# Fitting an antibody to a charged patch on a pentapeptide repeat protein

A surface that mixes acids, bases and aromatic rings poses an awkward problem. A binder must compensate the charges it buries, limit repulsion from their neighbors and still find something nonpolar to rest on. Here that surface belonged to a pentapeptide repeat-containing protein from Caulobacteraceae, possibly a single domain of it, and the binder was an antibody Fv. All structures and outcomes were computed, and none has been tested experimentally.

Target sequence: DAYLSRADLFGANLSHANLSDADLSGANLSGADLSDAKIGAHIVARKAAQVWRYDGYEFFGFVLRDGGLLIRAGCQTRLIEDYRQHVADKYPGTAKAVETLALLDFIEARAKA

Starting antibody: VH: QVQLQESGAEVMKPGASVKISCKATGYDYPDLEMEWVKQRPGHGLEWIGEINLVLGSAYYNEKFKGKATFTADTSSNTAYMQLSSLTSEDSAVYYCARDNEDYYYWGQGTTLTVSS VL: DIELTQSPATLSVTPGDSVSLSCRASQSVYDDLHWYQQKSHESPRLLIKYATSLVSGIPSRFSGSGSGTDFTLSINSVETEDFGMYFCQQDKTRVTTFGGGTKLEIK

Predicted starting complex, target first:
Amino acid sequence: DAYLSRADLFGANLSHANLSDADLSGANLSGADLSDAKIGAHIVARKAAQVWRYDGYEFFGFVLRDGGLLIRAGCQTRLIEDYRQHVADKYPGTAKAVETLALLDFIEARAKA
Amino acid sequence: QVQLQESGAEVMKPGASVKISCKATGYDYPDLEMEWVKQRPGHGLEWIGEINLVLGSAYYNEKFKGKATFTADTSSNTAYMQLSSLTSEDSAVYYCARDNEDYYYWGQGTTLTVSS
Amino acid sequence: DIELTQSPATLSVTPGDSVSLSCRASQSVYDDLHWYQQKSHESPRLLIKYATSLVSGIPSRFSGSGSGTDFTLSINSVETEDFGMYFCQQDKTRVTTFGGGTKLEIK
């Protein structure tokens, strides 16, 4: 429920915070402690990435305590493979699809580094 | 803020063709996919298809193939939908819409009346 | 295409009543189900996205629930400005589809 759009949360302690309905668009989460923060039923370990698609749509990648990778984009919250399926179902064969899949690959690479 | 402005109401005879325009202003994003939706009383809302304003590529709902044709003018940020071989079943309000994944921006609607 | 069946077709209530509107999909749409309000002579207005997420600026008396095939829009304590048509929309597939609507009217 928190309105954190464009908030400067640099280095903020967000451990155990409930971010399920938080608006994080444009927020600066650099250095923030997100350990055990909640997004829906998911428990976050850390932020992997925050990137923008060519049209300005923002993607957050969160590494989960169970090892999964959660994507938050706008109001959407999906595990990364579910997001890939979403792209395949909704806008296959488009420039948006190509860019989105490339961004998801980047986020996954960042999560594994 | 994205705003979608459609062309004005049309009254047409059966068998004719009509071209409806939709101009987007207030740019939030550079990629301009435009969607088209038909609404008739008693039939609800029907998605006609979409066009990418940059690439000109279009995708149609199978129900509207042969009825609707999409074109675009990238320089004016305007999408067009042509409806051919009009019948009374084409009488409806036609919306253009833009989905930025968080919001669905709608034009004001273009009323088309096809009467003999 | 994925069919969305809304019920009831018409719901007559007095302001202050709480109501629930149903939308059922012919196959699973996961949470890719959205709710719109449409008043006479206006474009649709998005209320709830992804089944449960309330759009910024929409009153908190609106809420959404469900996943998969069965979805509900709830209005707690209907206000006079809430009367109008309500539609569900799925966009799990490229061909998006809409429900036939529920008319919320004053008793």

H: and L: mark the antibody's heavy and light chains, each numbered sequentially, and residues without a prefix are the target's. Each variant was built on and compared with the reference, the best design so far. The first reference was the starting antibody, which had no reliable bound pose.

## The heavy-chain loops and light-chain framework

The swap H:P30F, in CDR-H1, scored level with the reference. Trading rigid proline for an aromatic ring left the pose unresolved, and the swap was dropped.

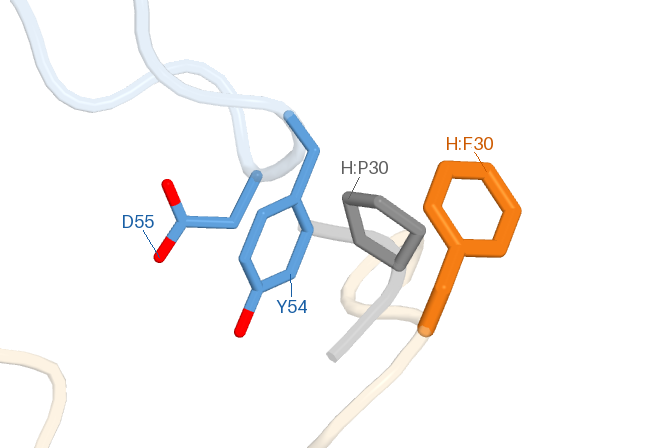
H:P30F near Y54 and D55, with the old side chain gray, the new one orange and target residues blue. Here and below, any dashes link polar atoms that lie close in one sampled model; only those that persist from model to model count as bonds in the text.

Pairing H:E101V in CDR-H3 with L:K49N in the framework gave a variant that scored below the reference. Two charges were removed, but with neither design placed reliably, no contact explained the decline.

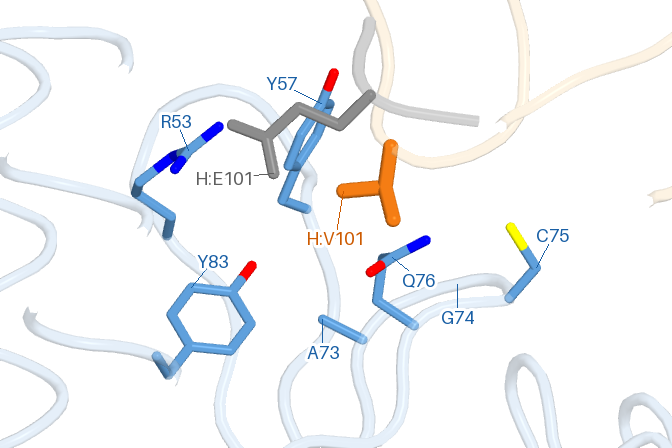
H:E101V with R53, Y57, Q76 and neighboring target residues.

H:N52F in CDR-H2 and H:Y104V in CDR-H3 together scored above the reference and were both kept. A credible pose emerged, with H:F52 lying against Y91 and T94, while H:V104 made no persistent contact. A phenyl ring plausibly suits that tyrosine and threonine patch, though the two swaps were never separated.

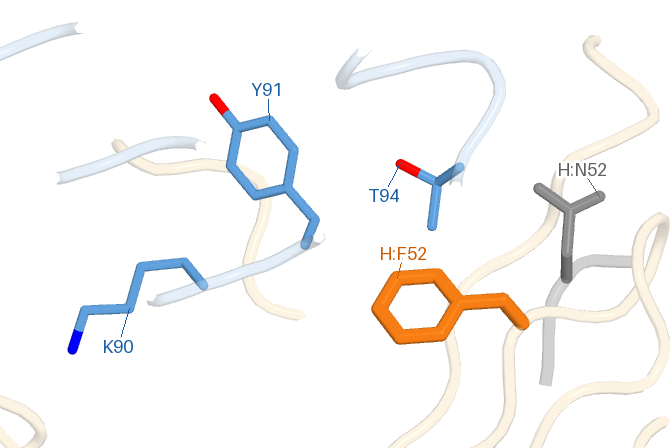
H:N52F beside K90, Y91 and T94.

## CDR-H3 and the light-chain rim

With H:E101I and L:K49I, the variant scored far below the new reference, and the pose became uncertain. H:E101 had formed salt bridges with R53 and K96, hydrogen-bonded to Q76, Y83 and Y91, and rested against Y57. L:K49 had only grazed C75. Isoleucine offers neither charge nor hydrogen bonds, so losing the acid was the likelier cause.

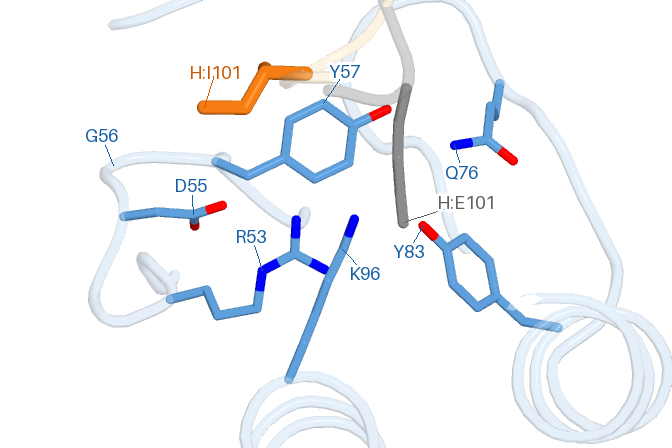
H:E101I laid onto the earlier pose, among residues including R53, Y57 and K96.

The combination of L:K49L, L:Y50S and L:R94Y scored below the reference and also lacked a dependable pose. L:Y50 in CDR-L2 had covered C75 and Q76, and L:R94 in CDR-L3 had leaned on P92. Shrinking the tyrosine may have removed useful packing, but any of the swaps could have contributed.

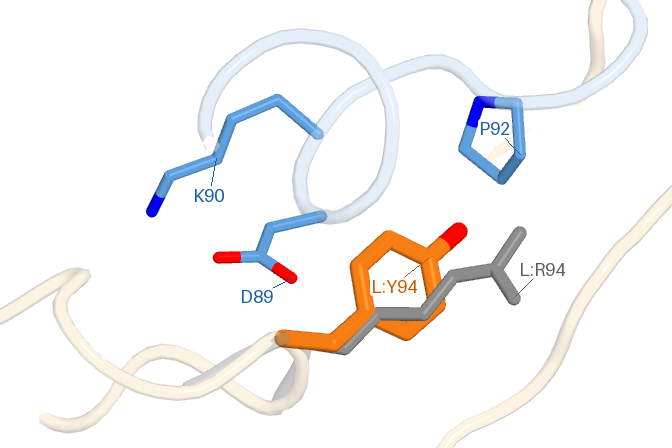
L:R94Y laid onto the earlier pose, near D89, K90 and P92.

H:L32P, H:E101D and L:T96Y scored above the reference, and all three were carried forward. The shorter H:D101 kept both salt bridges and the packing on Y57, although it gave up the glutamate's hydrogen bonds and sat near the like-charged D55. L:Y96 brushed K90, and position H:32 had no stable contact before or after.

Elsewhere, H:D102 settled against C75, L:R94 hydrogen-bonded to the D89 backbone, and H:R98 no longer crowded the positive K96. The gain may have come from this wider adjustment and cannot be assigned to one swap.

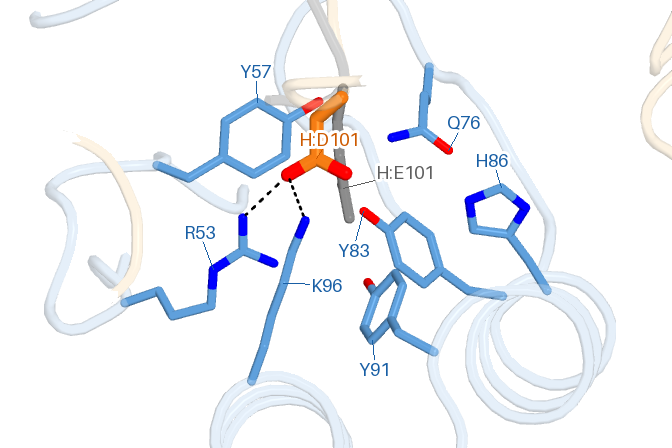
H:E101D with R53, Y57, K96 and surrounding residues.

## CDR-H1, CDR-H2 and the light-chain loops

H:Y27V scored about the same as the reference and was not kept. Neither side chain held a steady contact in this comparison, suggesting that the ring mattered little.

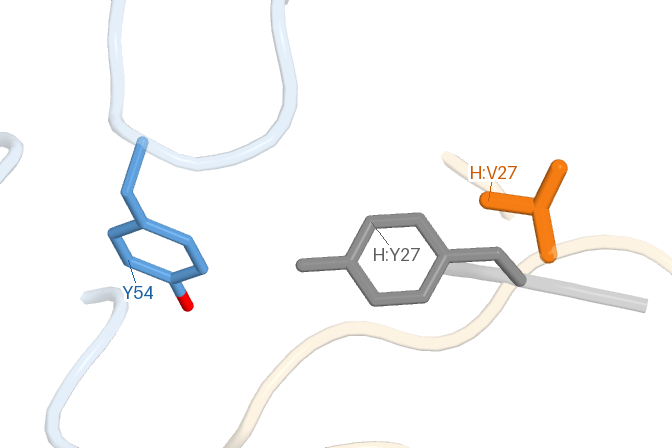
H:Y27V near Y54.

L:D91E, in CDR-L3, scored far below the reference. The aspartate had held K90 through both a salt bridge and a backbone hydrogen bond, and with glutamate only the hydrogen bond survived. The charge was unchanged, so the extra methylene probably put the carboxylate out of position.

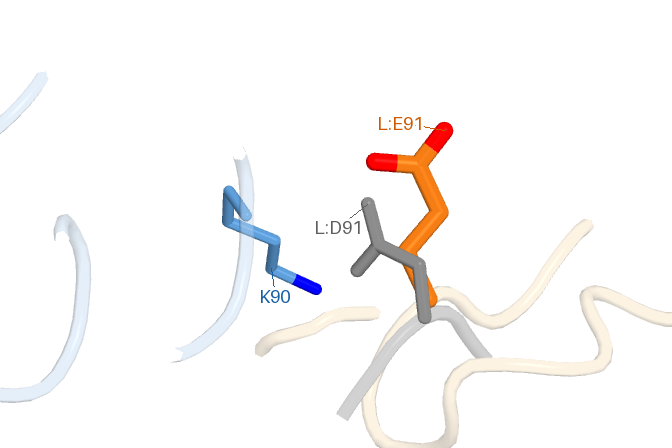
L:D91E beside K90.

A variant carrying H:L55Y and L:Y96N scored below the reference. H:L55 had fitted against G93 and T94, whereas the bulkier tyrosine met A95, and the light touch of L:Y96 on K90 disappeared. H:Y29 lost K96, and H:D31 lost its packing on T94 and its bond to the A95 backbone. New light-chain contacts with Q76 and P92 apparently did not compensate, and L:K49 now lay near the like-charged K90.

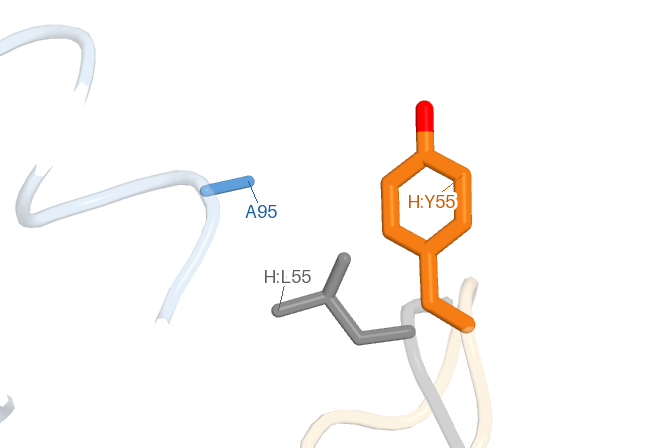
H:L55Y near A95, with the old binder laid onto the new pose.

Together, H:Y27W, L:S53G and L:K92Y scored far below the reference. L:S53 had packed against C75 and hydrogen-bonded to its backbone, while glycine, lacking a side chain, scarcely reached it. Position L:92 lost a faint contact with D89, and H:W27 found no lasting partner. H:D99 gained a backbone hydrogen bond with K96, but the H:D31 packing on T94 and the L:R94 bond to D89 vanished. The missing serine hydroxyl is a plausible but unisolated cause.

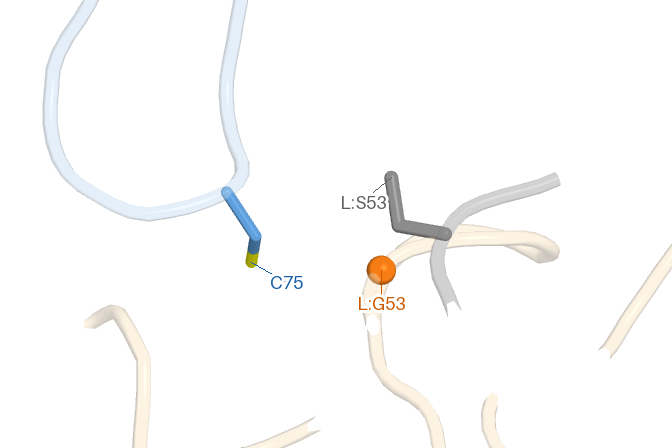
L:S53G beside C75.

On its own, L:Y96M scored below the reference. Methionine lost the marginal contact with K90, although H:Y29 gained a hydrogen bond to D55. So slight a contact hardly explains the result, and the tyrosine may instead have supported the surrounding loops.

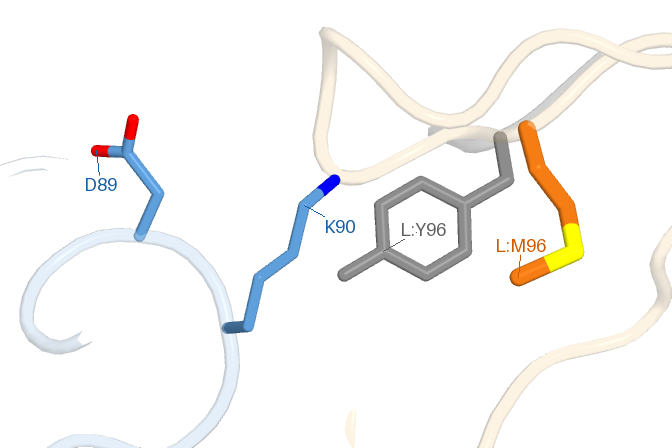
L:Y96M near D89 and K90.

## CDR-H3 and the neighboring loops

H:N100D scored above the reference and took its place. The asparagine had no regular partner, and the aspartate lay near D55, which by itself should be unfavorable. However, neighboring H:D99 gained a salt bridge with K90, while L:D91 lost its backbone hydrogen bond to that lysine. The benefit was probably indirect, through a shifted loop or a more negative surface facing the site's basic residues.

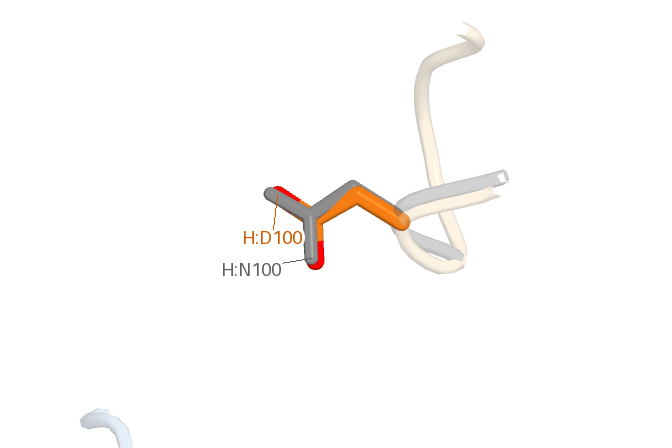
H:N100D, with no target residue close enough to be drawn.

H:F52H combined with H:D101E scored far below this reference. The smaller, more polar histidine lost Y91 and only skimmed P92 and T94. Glutamate kept R53 and Y57 but missed K96. H:L55 also left T94, and L:R94 lost its bond to the K90 backbone. Glutamate had reached both basic residues in an earlier reference, so its length alone is an incomplete explanation, and losing the phenyl ring may have mattered too.

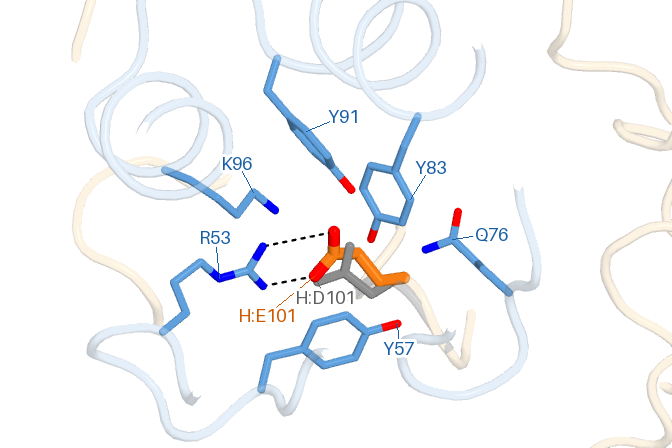
H:D101E with R53, Y57, K96 and nearby residues.

The variant with H:D31F and H:Y59I scored below the reference. H:D31 had hydrogen-bonded to T94 and nestled against T94, A95 and K96, but phenylalanine held none of these. Position H:59 lost a glancing contact with P92, while H:F52 came away from Y91 and H:L55 from T94. This stretch seemed to prefer a small polar partner at H:31, though that swap was not tried alone.

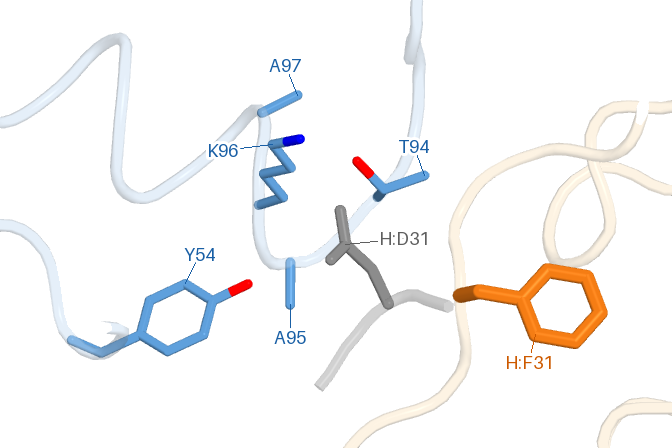
H:D31F near Y54 and the stretch from T94 to A97.

H:Y29F with L:D31S scored on a par with the reference, which stayed in place. Phenylalanine lay against D55 as tyrosine had, suggesting that the hydroxyl was dispensable. Neither residue at L:31 engaged the target consistently.

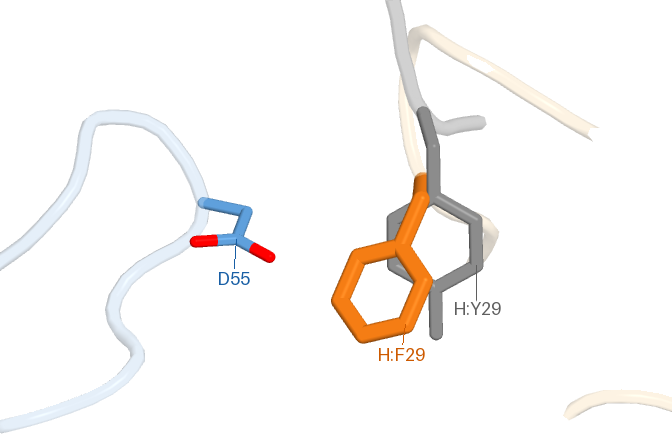
H:Y29F beside D55.

H:L55P, H:D102N and L:D32N together scored below the reference. Proline kept T94 but lost G93. H:N102 retained the Y57 packing and the bond to the C75 backbone, but lost the hydrogen bond to Y57 and the packing on G74 and C75. Neutralizing L:D32 broke its salt bridge with R78, which L:D31 then took up. Despite that replacement, the amides and proline appeared to fit less well as a group.

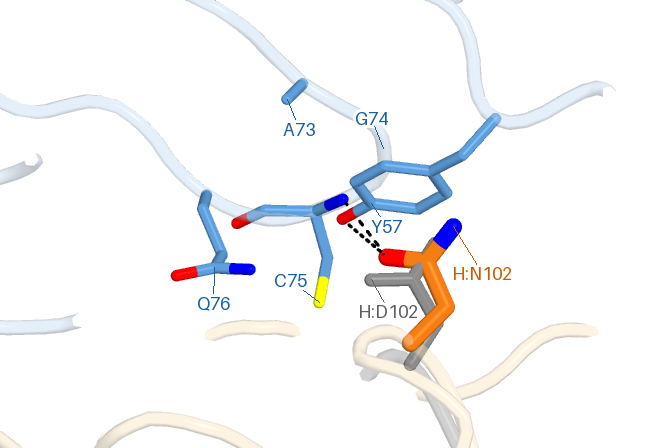
H:D102N with Y57, G74, C75 and their neighbors.

H:V54N and L:V95P scored much like the reference and were left out. Neither position had a sustained target contact before or after, consistent with their tolerance of change.

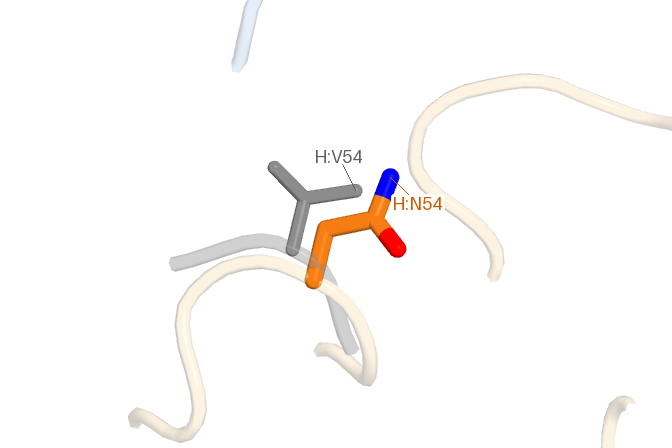
H:V54N, with no target residue near enough to be drawn.

## The assembled interface

The best design was the H:N100D variant, which also carried H:L32P, H:N52F, H:E101D, H:Y104V and L:T96Y. It scored far above the starting antibody and had a confidently predicted interface.

Final antibody: VH: QVQLQESGAEVMKPGASVKISCKATGYDYPDPEMEWVKQRPGHGLEWIGEIFLVLGSAYYNEKFKGKATFTADTSSNTAYMQLSSLTSEDSAVYYCARDDDDYVYWGQGTTLTVSS VL: DIELTQSPATLSVTPGDSVSLSCRASQSVYDDLHWYQQKSHESPRLLIKYATSLVSGIPSRFSGSGSGTDFTLSINSVETEDFGMYFCQQDKTRVYTFGGGTKLEIK

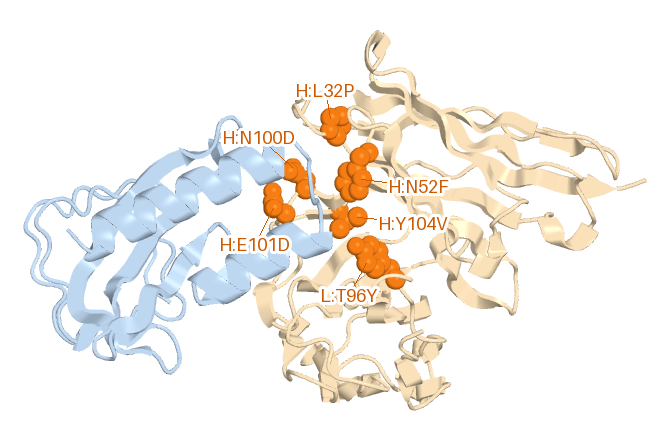
The final complex, with the target pale blue, the binder pale orange and side chains that differ from the start as orange spheres.

For this target, the predictions favor short acids facing the basic residues: H:D101 at R53 and K96, L:D91 and H:D99 at K90, and L:D32 at R78. An additional acid at H:100 helps despite the nearby D55. They also favor hydrophobic cover from H:F52 and H:L55 over Y91, G93 and T94, with tyrosine at L:50 against C75 and Q76. Small hydrogen-bonding side chains complete the fit: H:D31 at T94, H:D102 at Y57 and C75, and L:S53 at the C75 backbone.

The clearest changes to avoid, each tested alone, are lengthening L:D91 and replacing L:Y96 with methionine. Evidence from combined swaps also argues against a hydrophobic residue at H:101, a bulky ring at H:31 or H:55, histidine at H:52, and removing the L:S53 side chain.